An arginine on a loop is the most distinctive residue of this site on the target, a phage protein from the Terrabacteria group. Its long, positively charged side chain lies beside a largely hydrophobic surface formed by helices and the C-terminal tail. The binder was a helical miniprotein of 90 residues.

Target sequence: MFEANGKKYELKFNLKRIEMIENAMGMPSMPELFKNRGMLSISSLKAYIAYALKEEDGDTFVKPKEGMEMADKLIEESGYLAVNEAVVTAIQRDCPFLFPAD

Starting binder sequence: SDVERMQRLLKMFEEELEKEPLSNDKHEARAKVIFIRSALEYAAKHPPDEPKAIEQLEFAKGIAEDVIETFRRMSPDPELARRLERALNN

Predicted structure:
Amino acid sequence: MFEANGKKYELKFNLKRIEMIENAMGMPSMPELFKNRGMLSISSLKAYIAYALKEEDGDTFVKPKEGMEMADKLIEESGYLAVNEAVVTAIQRDCPFLFPAD
Amino acid sequence: SDVERMQRLLKMFEEELEKEPLSNDKHEARAKVIFIRSALEYAAKHPPDEPKAIEQLEFAKGIAEDVIETFRRMSPDPELARRLERALNN
């Protein structure tokens, strides 16, 4: 849960949001995570955040441009490692079907 | 078995990651532990001689080495990393 501009936000993934992330990055999502053992590049991490930010009270996803700006703030304020963990945790929670043991 | 040994090691990682306040090293280790757990769940459900099960087990072992190195950096107790390495190899 993250707060900005008096609103509460959460990271939420589903297959459609993952597809949008892949389109924005120009490459498949999960191979980078597996190859780098759970760590994302800054550019990939921003894309994951930007397309997964959702207002906590409902199903409203933040628009991509605003999401990118919020991603910058999150990384700068909370730190890369904390934000990276939050993203990975949310992917596993919401999209367990992307992992082999599913 | 190798899978059972790695599952014990995973439990040791999880216990250590709960003991102290959150830190950058703990965030890094926690992200990696998610991938160890996923790989071991696959390996535990499949025949041990299946190529993908072997691959997943080796993937988990490689990540475990990364996590042990993280504990070596973050812990003031040098015996913690040595204990974890022994669990990985025995």

Every structure here is a prediction, and all statements about binding were inferred from those structures without any measurement.

In the starting model, binder helix 2 ran across the site. One end lay by target Leu81 and Glu85, the middle faced target Phe34, Val88 and Phe99, and the other end reached the tail. Binder helix 3 met target Phe34 and the loop arginine, Arg37. Each step made one substitution in the template, meaning the best design up to that point, and was judged against it.

## Step 1: N24L

N24L decreased predicted affinity. Binder Asn24, in helix 2, had rested against target Leu81. Although leucine might seem a natural partner for another leucine, it only grazed that residue, and binder Ala31 also lost contact with target Glu85. The asparagine amide apparently suited this edge of the site better, and it was kept.

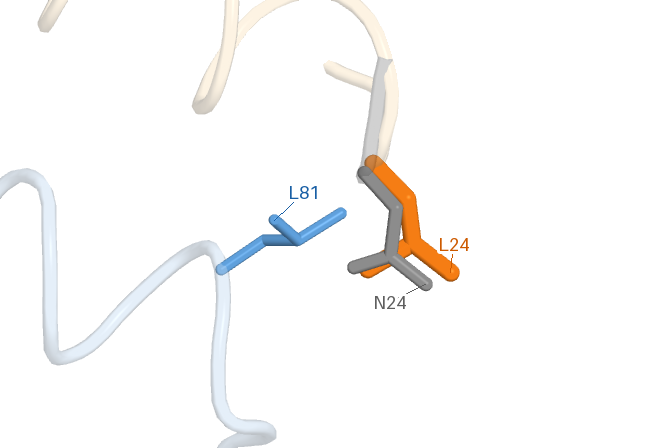
N24L beside target Leu81, with the old side chain in gray, the new one in orange and target residues in blue. Each close-up shows one of several predicted models, with close polar atoms joined by dashes; the text counts only contacts that most of the models share.

## Step 2: H27L

With H27L, predicted affinity fell sharply. Binder His27, in helix 2, had packed against target Leu81 and Ala82 while hydrogen bonding to Glu85. The variant could not be placed reliably on the target, so its contacts are unknown. Leucine cannot form that hydrogen bond, which suggests that a ring combining packing with polarity mattered here. Histidine stayed.

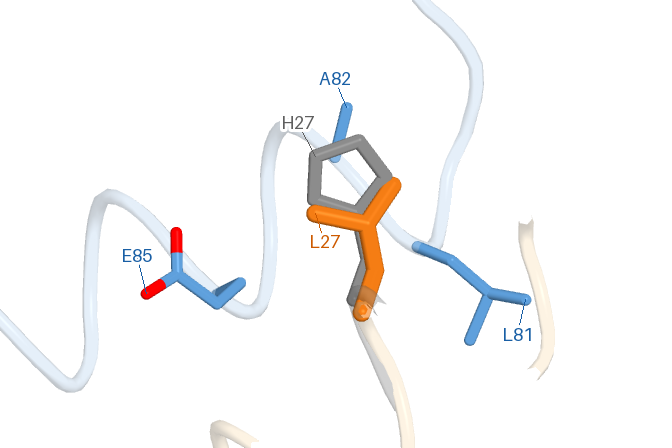
H27L with target Leu81, Ala82 and Glu85.

## Step 3: F35V

F35V was predicted to diminish binding greatly. From the middle of helix 2, binder Phe35 had reached target Leu33, Phe34, Gly38, Val88 and Phe99. Valine touched only Phe34, and binder Glu28 parted from target Met39. The short, β-branched side chain probably left much of this hydrophobic pocket empty, and it was not adopted.

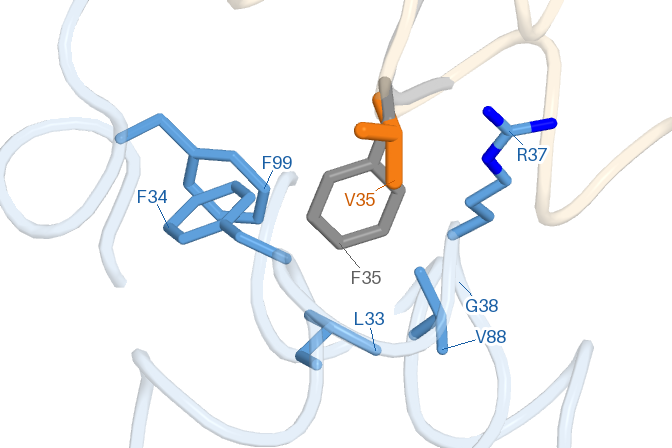
F35V among target Leu33, Phe34, Arg37, Gly38, Val88 and Phe99.

## Step 4: N24Q

Predicted affinity was essentially unchanged by N24Q. Glutamine lay against target Leu81 just as binder Asn24 had. It carries the same amide on a chain one methylene longer, so the position seemed to tolerate extra length when the chemistry was conserved. The template retained asparagine.

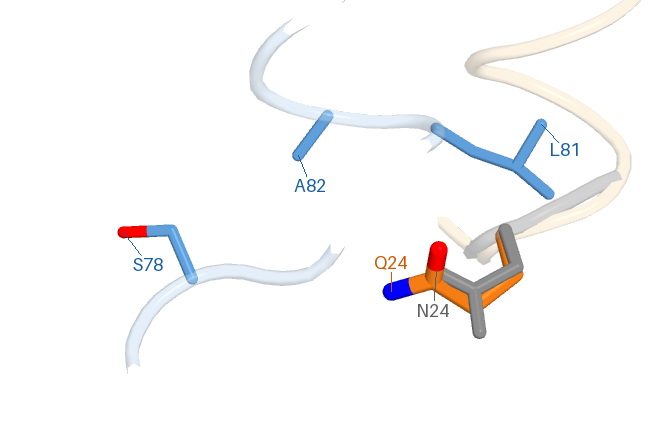
N24Q near target Ser78, Leu81 and Ala82.

## Step 5: K32I

The K32I substitution lowered predicted affinity. Binder Lys32, in helix 2, had packed against target Met39, whereas isoleucine merely brushed Arg37. The backbone hydrogen bond from binder Gly62 to target Arg37 also disappeared. A long, flexible lysine may fit along this loop in a way that a branched hydrocarbon cannot. Lysine remained in place.

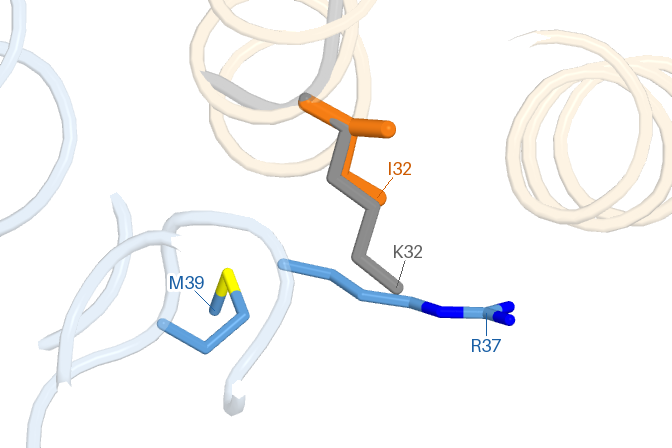
K32I with target Arg37 and Met39.

## Step 6: R30H

R30H was predicted to diminish binding. Histidine still packed against target Glu85, as binder Arg30 in helix 2 had, although binder Glu28 lost touch with target Met39. Histidine is shorter than arginine and mostly uncharged at neutral pH, so it probably complemented the glutamate less well. Arginine was kept.

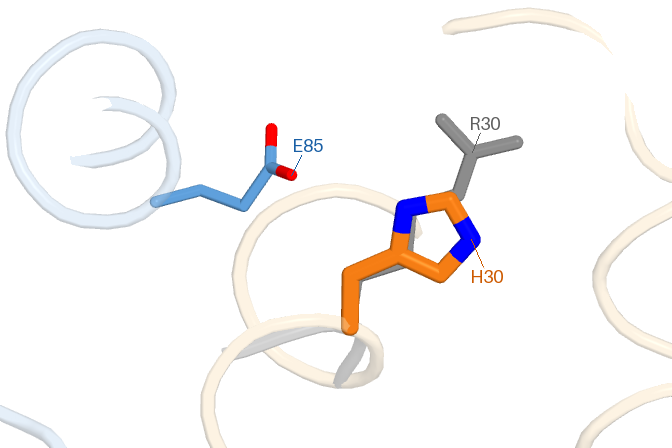
R30H beside target Glu85.

## Step 7: F59Y

F59Y increased predicted affinity. Binder Phe59, in helix 3, had packed against target Phe34. Tyrosine preserved that contact and added a hydrogen bond to the backbone of the same residue. Its hydroxyl is the only chemical difference, making this bond the likely source of the gain. The contact between binder Glu28 and target Met39 was lost here too, so that loss alone need not be costly. The F59Y variant became the template.

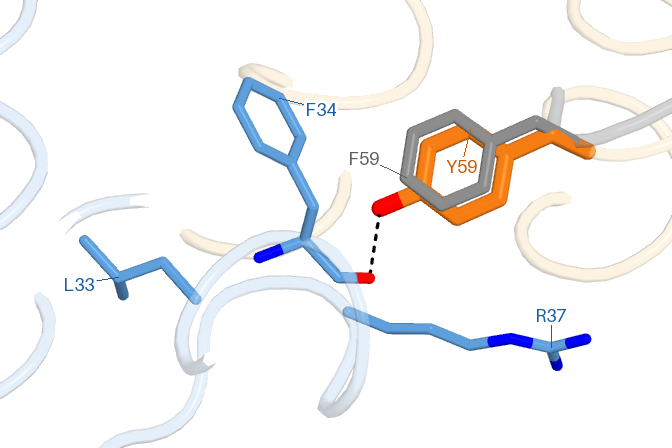
F59Y with target Leu33, Phe34 and Arg37.

## Step 8: K32Q

Predicted affinity decreased with K32Q. Where binder Lys32 had lain against target Met39, glutamine made only glancing contact with Met39 and Arg37. Since a polar replacement and a hydrophobic one had both fallen short, the reach of lysine, its charge, or both seemed to matter. The template kept Lys32.

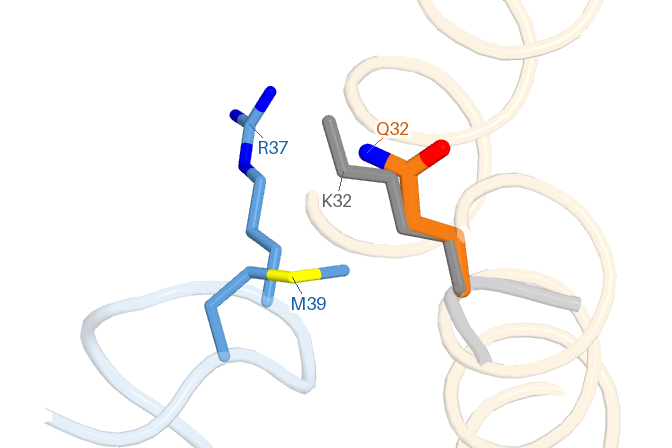
K32Q with target Arg37 and Met39.

## Step 9: I34L

I34L was predicted to weaken binding. Binder Ile34, in helix 2, had fitted against target Val88, Thr89, Gln92 and Phe99. Leucine held on to Val88 and Thr89 but missed the other two. These side chains are isomers that differ in where they branch, so the result pointed to shape rather than hydrophobicity alone. Isoleucine was retained.

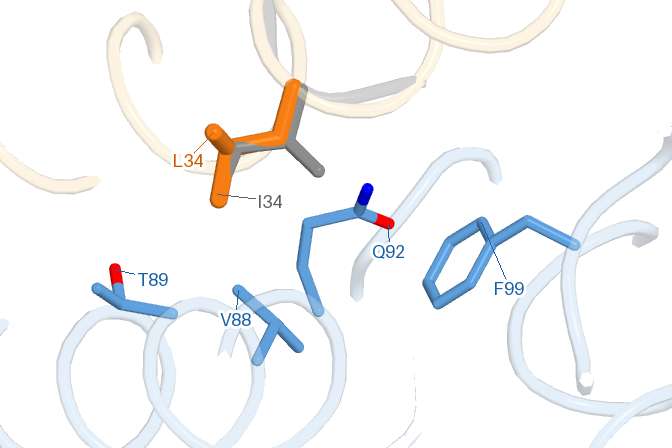
I34L among target Val88, Thr89, Gln92 and Phe99.

## Step 10: F35L

F35L left predicted affinity about where it was. Compared with binder Phe35, leucine kept target Phe34, Gly38 and Phe99, gave up Leu33 and Val88, and picked up Arg37. Elsewhere, binder Lys32 gained a hydrogen bond to the target Arg37 backbone, and binder Gln56 met target Pro100. Binder Ile34 lost target Phe99, however, and binder Arg30 lost the salt bridge it made with target Glu85 in the template.

These gains and losses may have balanced. Leucine extends farther than valine and seemed large enough for the pocket, so an aromatic ring was not essential. With no advantage to the change, Phe35 stayed.

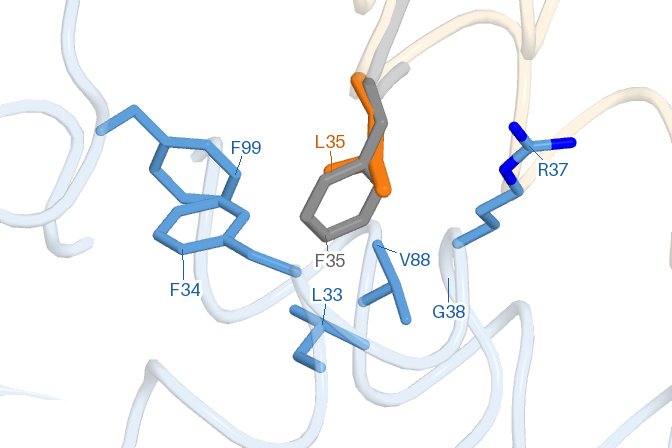
F35L among target Leu33, Phe34, Arg37, Gly38, Val88 and Phe99.

## Step 11: F35A

A large decrease in predicted affinity followed F35A. No dependable binding mode emerged once the ring of binder Phe35 was cut back to a methyl group. Together with valine and leucine, this suggested that the pocket between target Phe34 and Phe99 needed a side chain of substantial size and reach. The substitution was discarded.

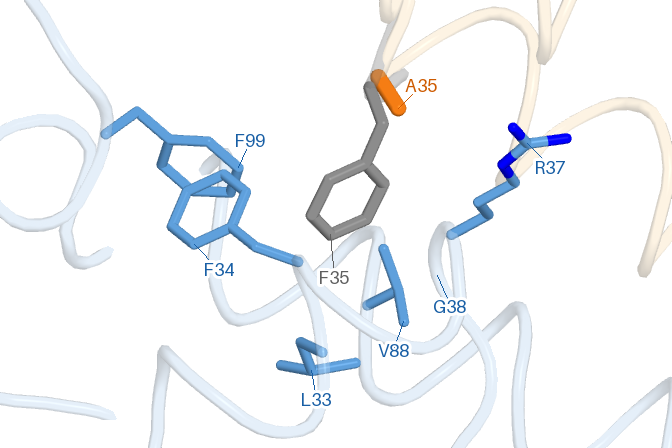
F35A laid onto the template's pose, with target Leu33, Phe34, Arg37, Gly38, Val88 and Phe99.

## Step 12: A31K

A31K was predicted to diminish binding severely. Binder Ala31, in helix 2, had sat against target Glu85, and a lysine might have been expected to pair with that acid. Instead, the variant had no well-defined position on the target. A plausible explanation is that the helix approached too closely here to leave room for a long, charged side chain. Alanine was kept.

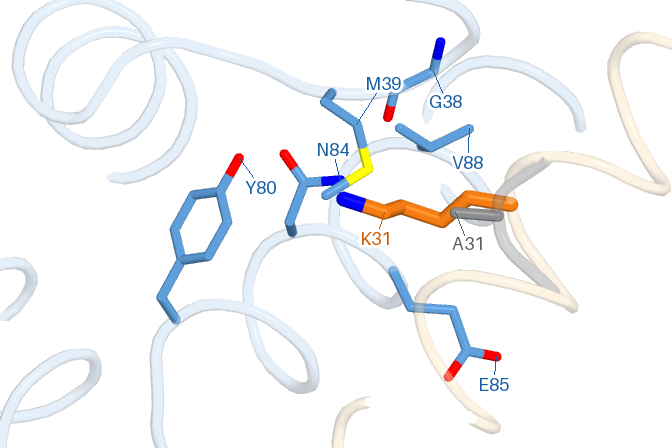
A31K laid onto the template's pose, with target Gly38, Met39, Tyr80, Asn84, Glu85 and Val88.

## Step 13: Y42N

Predicted affinity went down with Y42N. In the template, binder Tyr42 in helix 2 covered Pro100 and Asp102 of the target's tail. Asparagine hydrogen bonded to the Pro100 backbone and touched Ala101, while binder His46 lost contact with target Asp102. The new hydrogen bond apparently did not make up for the broad surface of the ring, and tyrosine remained.

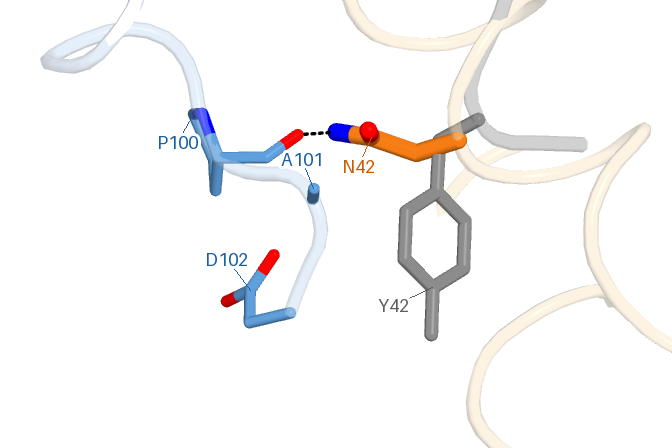
Y42N with target Pro100, Ala101 and Asp102.

## Step 14: N24H

N24H reduced predicted affinity. Histidine packed against target Leu81 as binder Asn24 had, so the contacts did not explain the decrease. Among the residues tried here, only the two amides performed comparably, and polarity alone was evidently not enough. The template was unchanged.

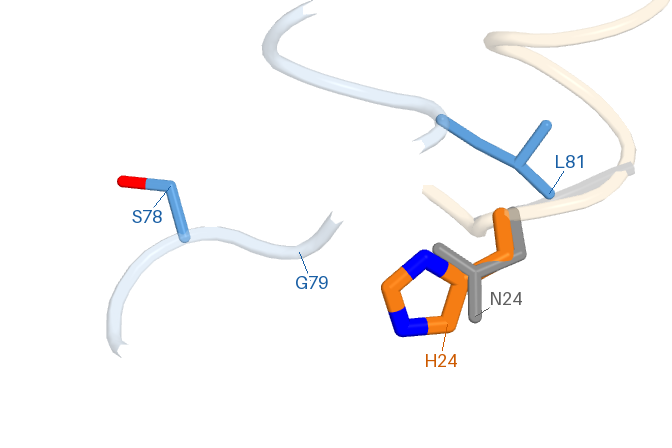
N24H near target Ser78, Gly79 and Leu81.

## Step 15: R30K

R30K made no appreciable difference to predicted affinity. Lysine reproduced both the packing and the salt bridge between binder Arg30 and target Glu85. Set beside the histidine result, this implied that a positive charge on a long chain mattered more than the guanidinium group itself. Arginine stayed in the template.

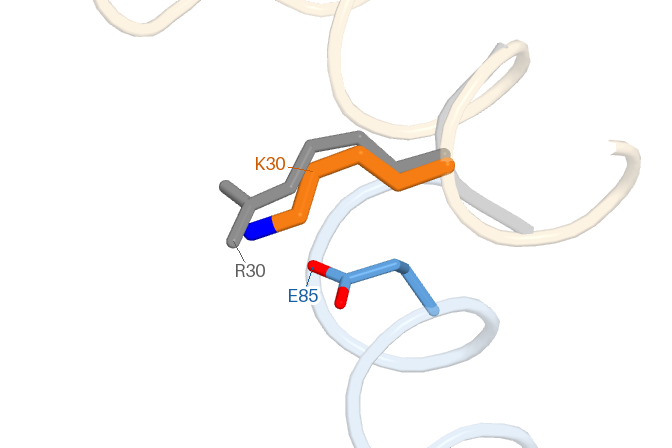
R30K beside target Glu85.

## Step 16: I34F

With I34F, predicted affinity decreased steeply. Phenylalanine still touched target Val88, Thr89 and Gln92, but it lacked the contact that binder Ile34 had made with Phe99. Leucine had lost that contact too, at a smaller cost, so the bulky, rigid ring probably fitted poorly as well. Isoleucine was again retained.

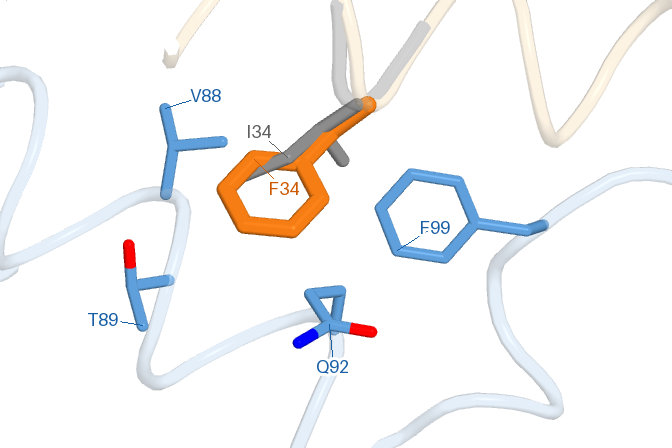
I34F among target Val88, Thr89, Gln92 and Phe99.

## Step 17: T70L

T70L was predicted to boost binding. Neither threonine nor leucine at this position in binder helix 3 made persistent contact with the target. Elsewhere, binder Glu28 regained target Met39, and binder Lys32 formed a hydrogen bond to the target Arg37 backbone. Leucine favors helices more than threonine does and may have steadied the binder's fold, though such an indirect effect is only an inference. T70L joined F59Y in the template.

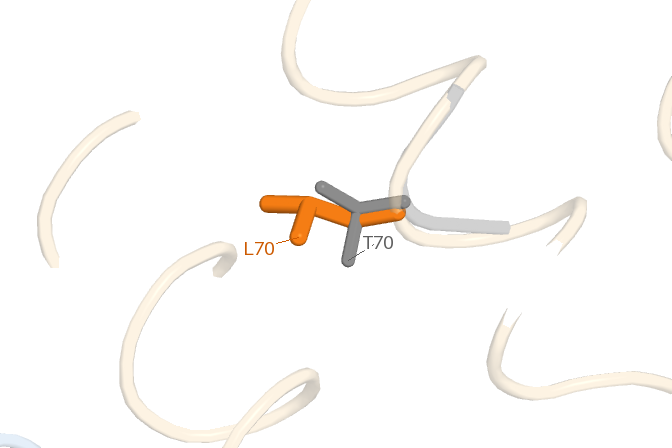
T70L, with no target residue close enough to be drawn.

## Step 18: G62D

Predicted affinity held roughly steady with G62D. Binder Gly62, in helix 3, had hydrogen bonded to target Arg37 through its backbone. Despite its complementary charge, aspartate made only marginal contact with that arginine, while binder Tyr42 gained contact with target Asp102. Binder Asp66 already formed a salt bridge with Arg37, so a second acid may have had little to add. Glycine was kept.

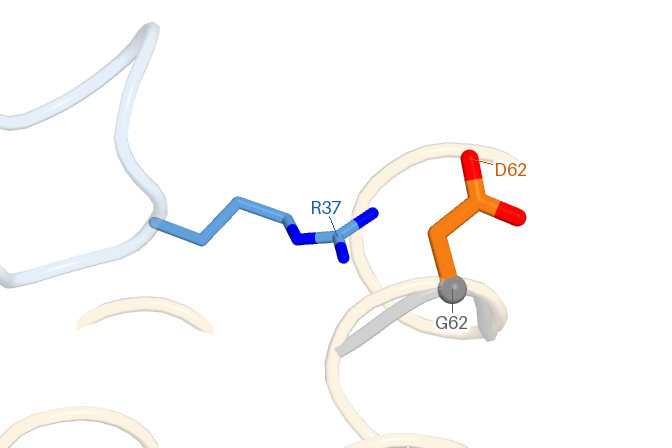
G62D beside target Arg37.

## The resulting design

The best design was F59Y/T70L. Its predicted affinity was far higher than that of the starting binder, and its interface was modelled with confidence.

Final binder sequence: SDVERMQRLLKMFEEELEKEPLSNDKHEARAKVIFIRSALEYAAKHPPDEPKAIEQLEYAKGIAEDVIELFRRMSPDPELARRLERALNN

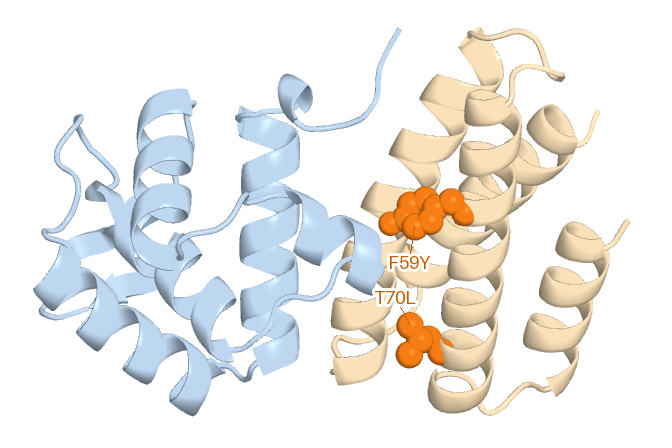
The final complex, with the target in pale blue, the binder in pale orange and the side chains that differ from the start as orange spheres.

At the center of this site, the predictions favored closely fitted hydrophobic side chains. Binder position 35 needed phenylalanine or leucine to span target Phe34 and Phe99, and position 34 did best with isoleucine between target Val88, Thr89, Gln92 and Phe99. Around target Leu81 and Glu85, they favored an amide at binder position 24, histidine at 27, arginine or lysine at 30, and a small alanine at 31.

Along the target's Arg37 loop, the preferred arrangement had binder Lys32 bonding to the backbone, with Gly62, Ile63 and Asp66 gathered around the arginine, although the last two were never varied. Tyrosine was favored at binder position 42 to cover the target's tail, and at 59 to combine packing on target Phe34 with a hydrogen bond to its backbone. Leucine at binder position 70 appeared to help from outside the interface.

The predictions argued most strongly against shrinking binder position 35 to valine or alanine, putting an aromatic ring at 34, crowding 31 with lysine, or replacing His27 with a side chain that cannot hydrogen bond. They favored new polar contacts where the existing packing was preserved.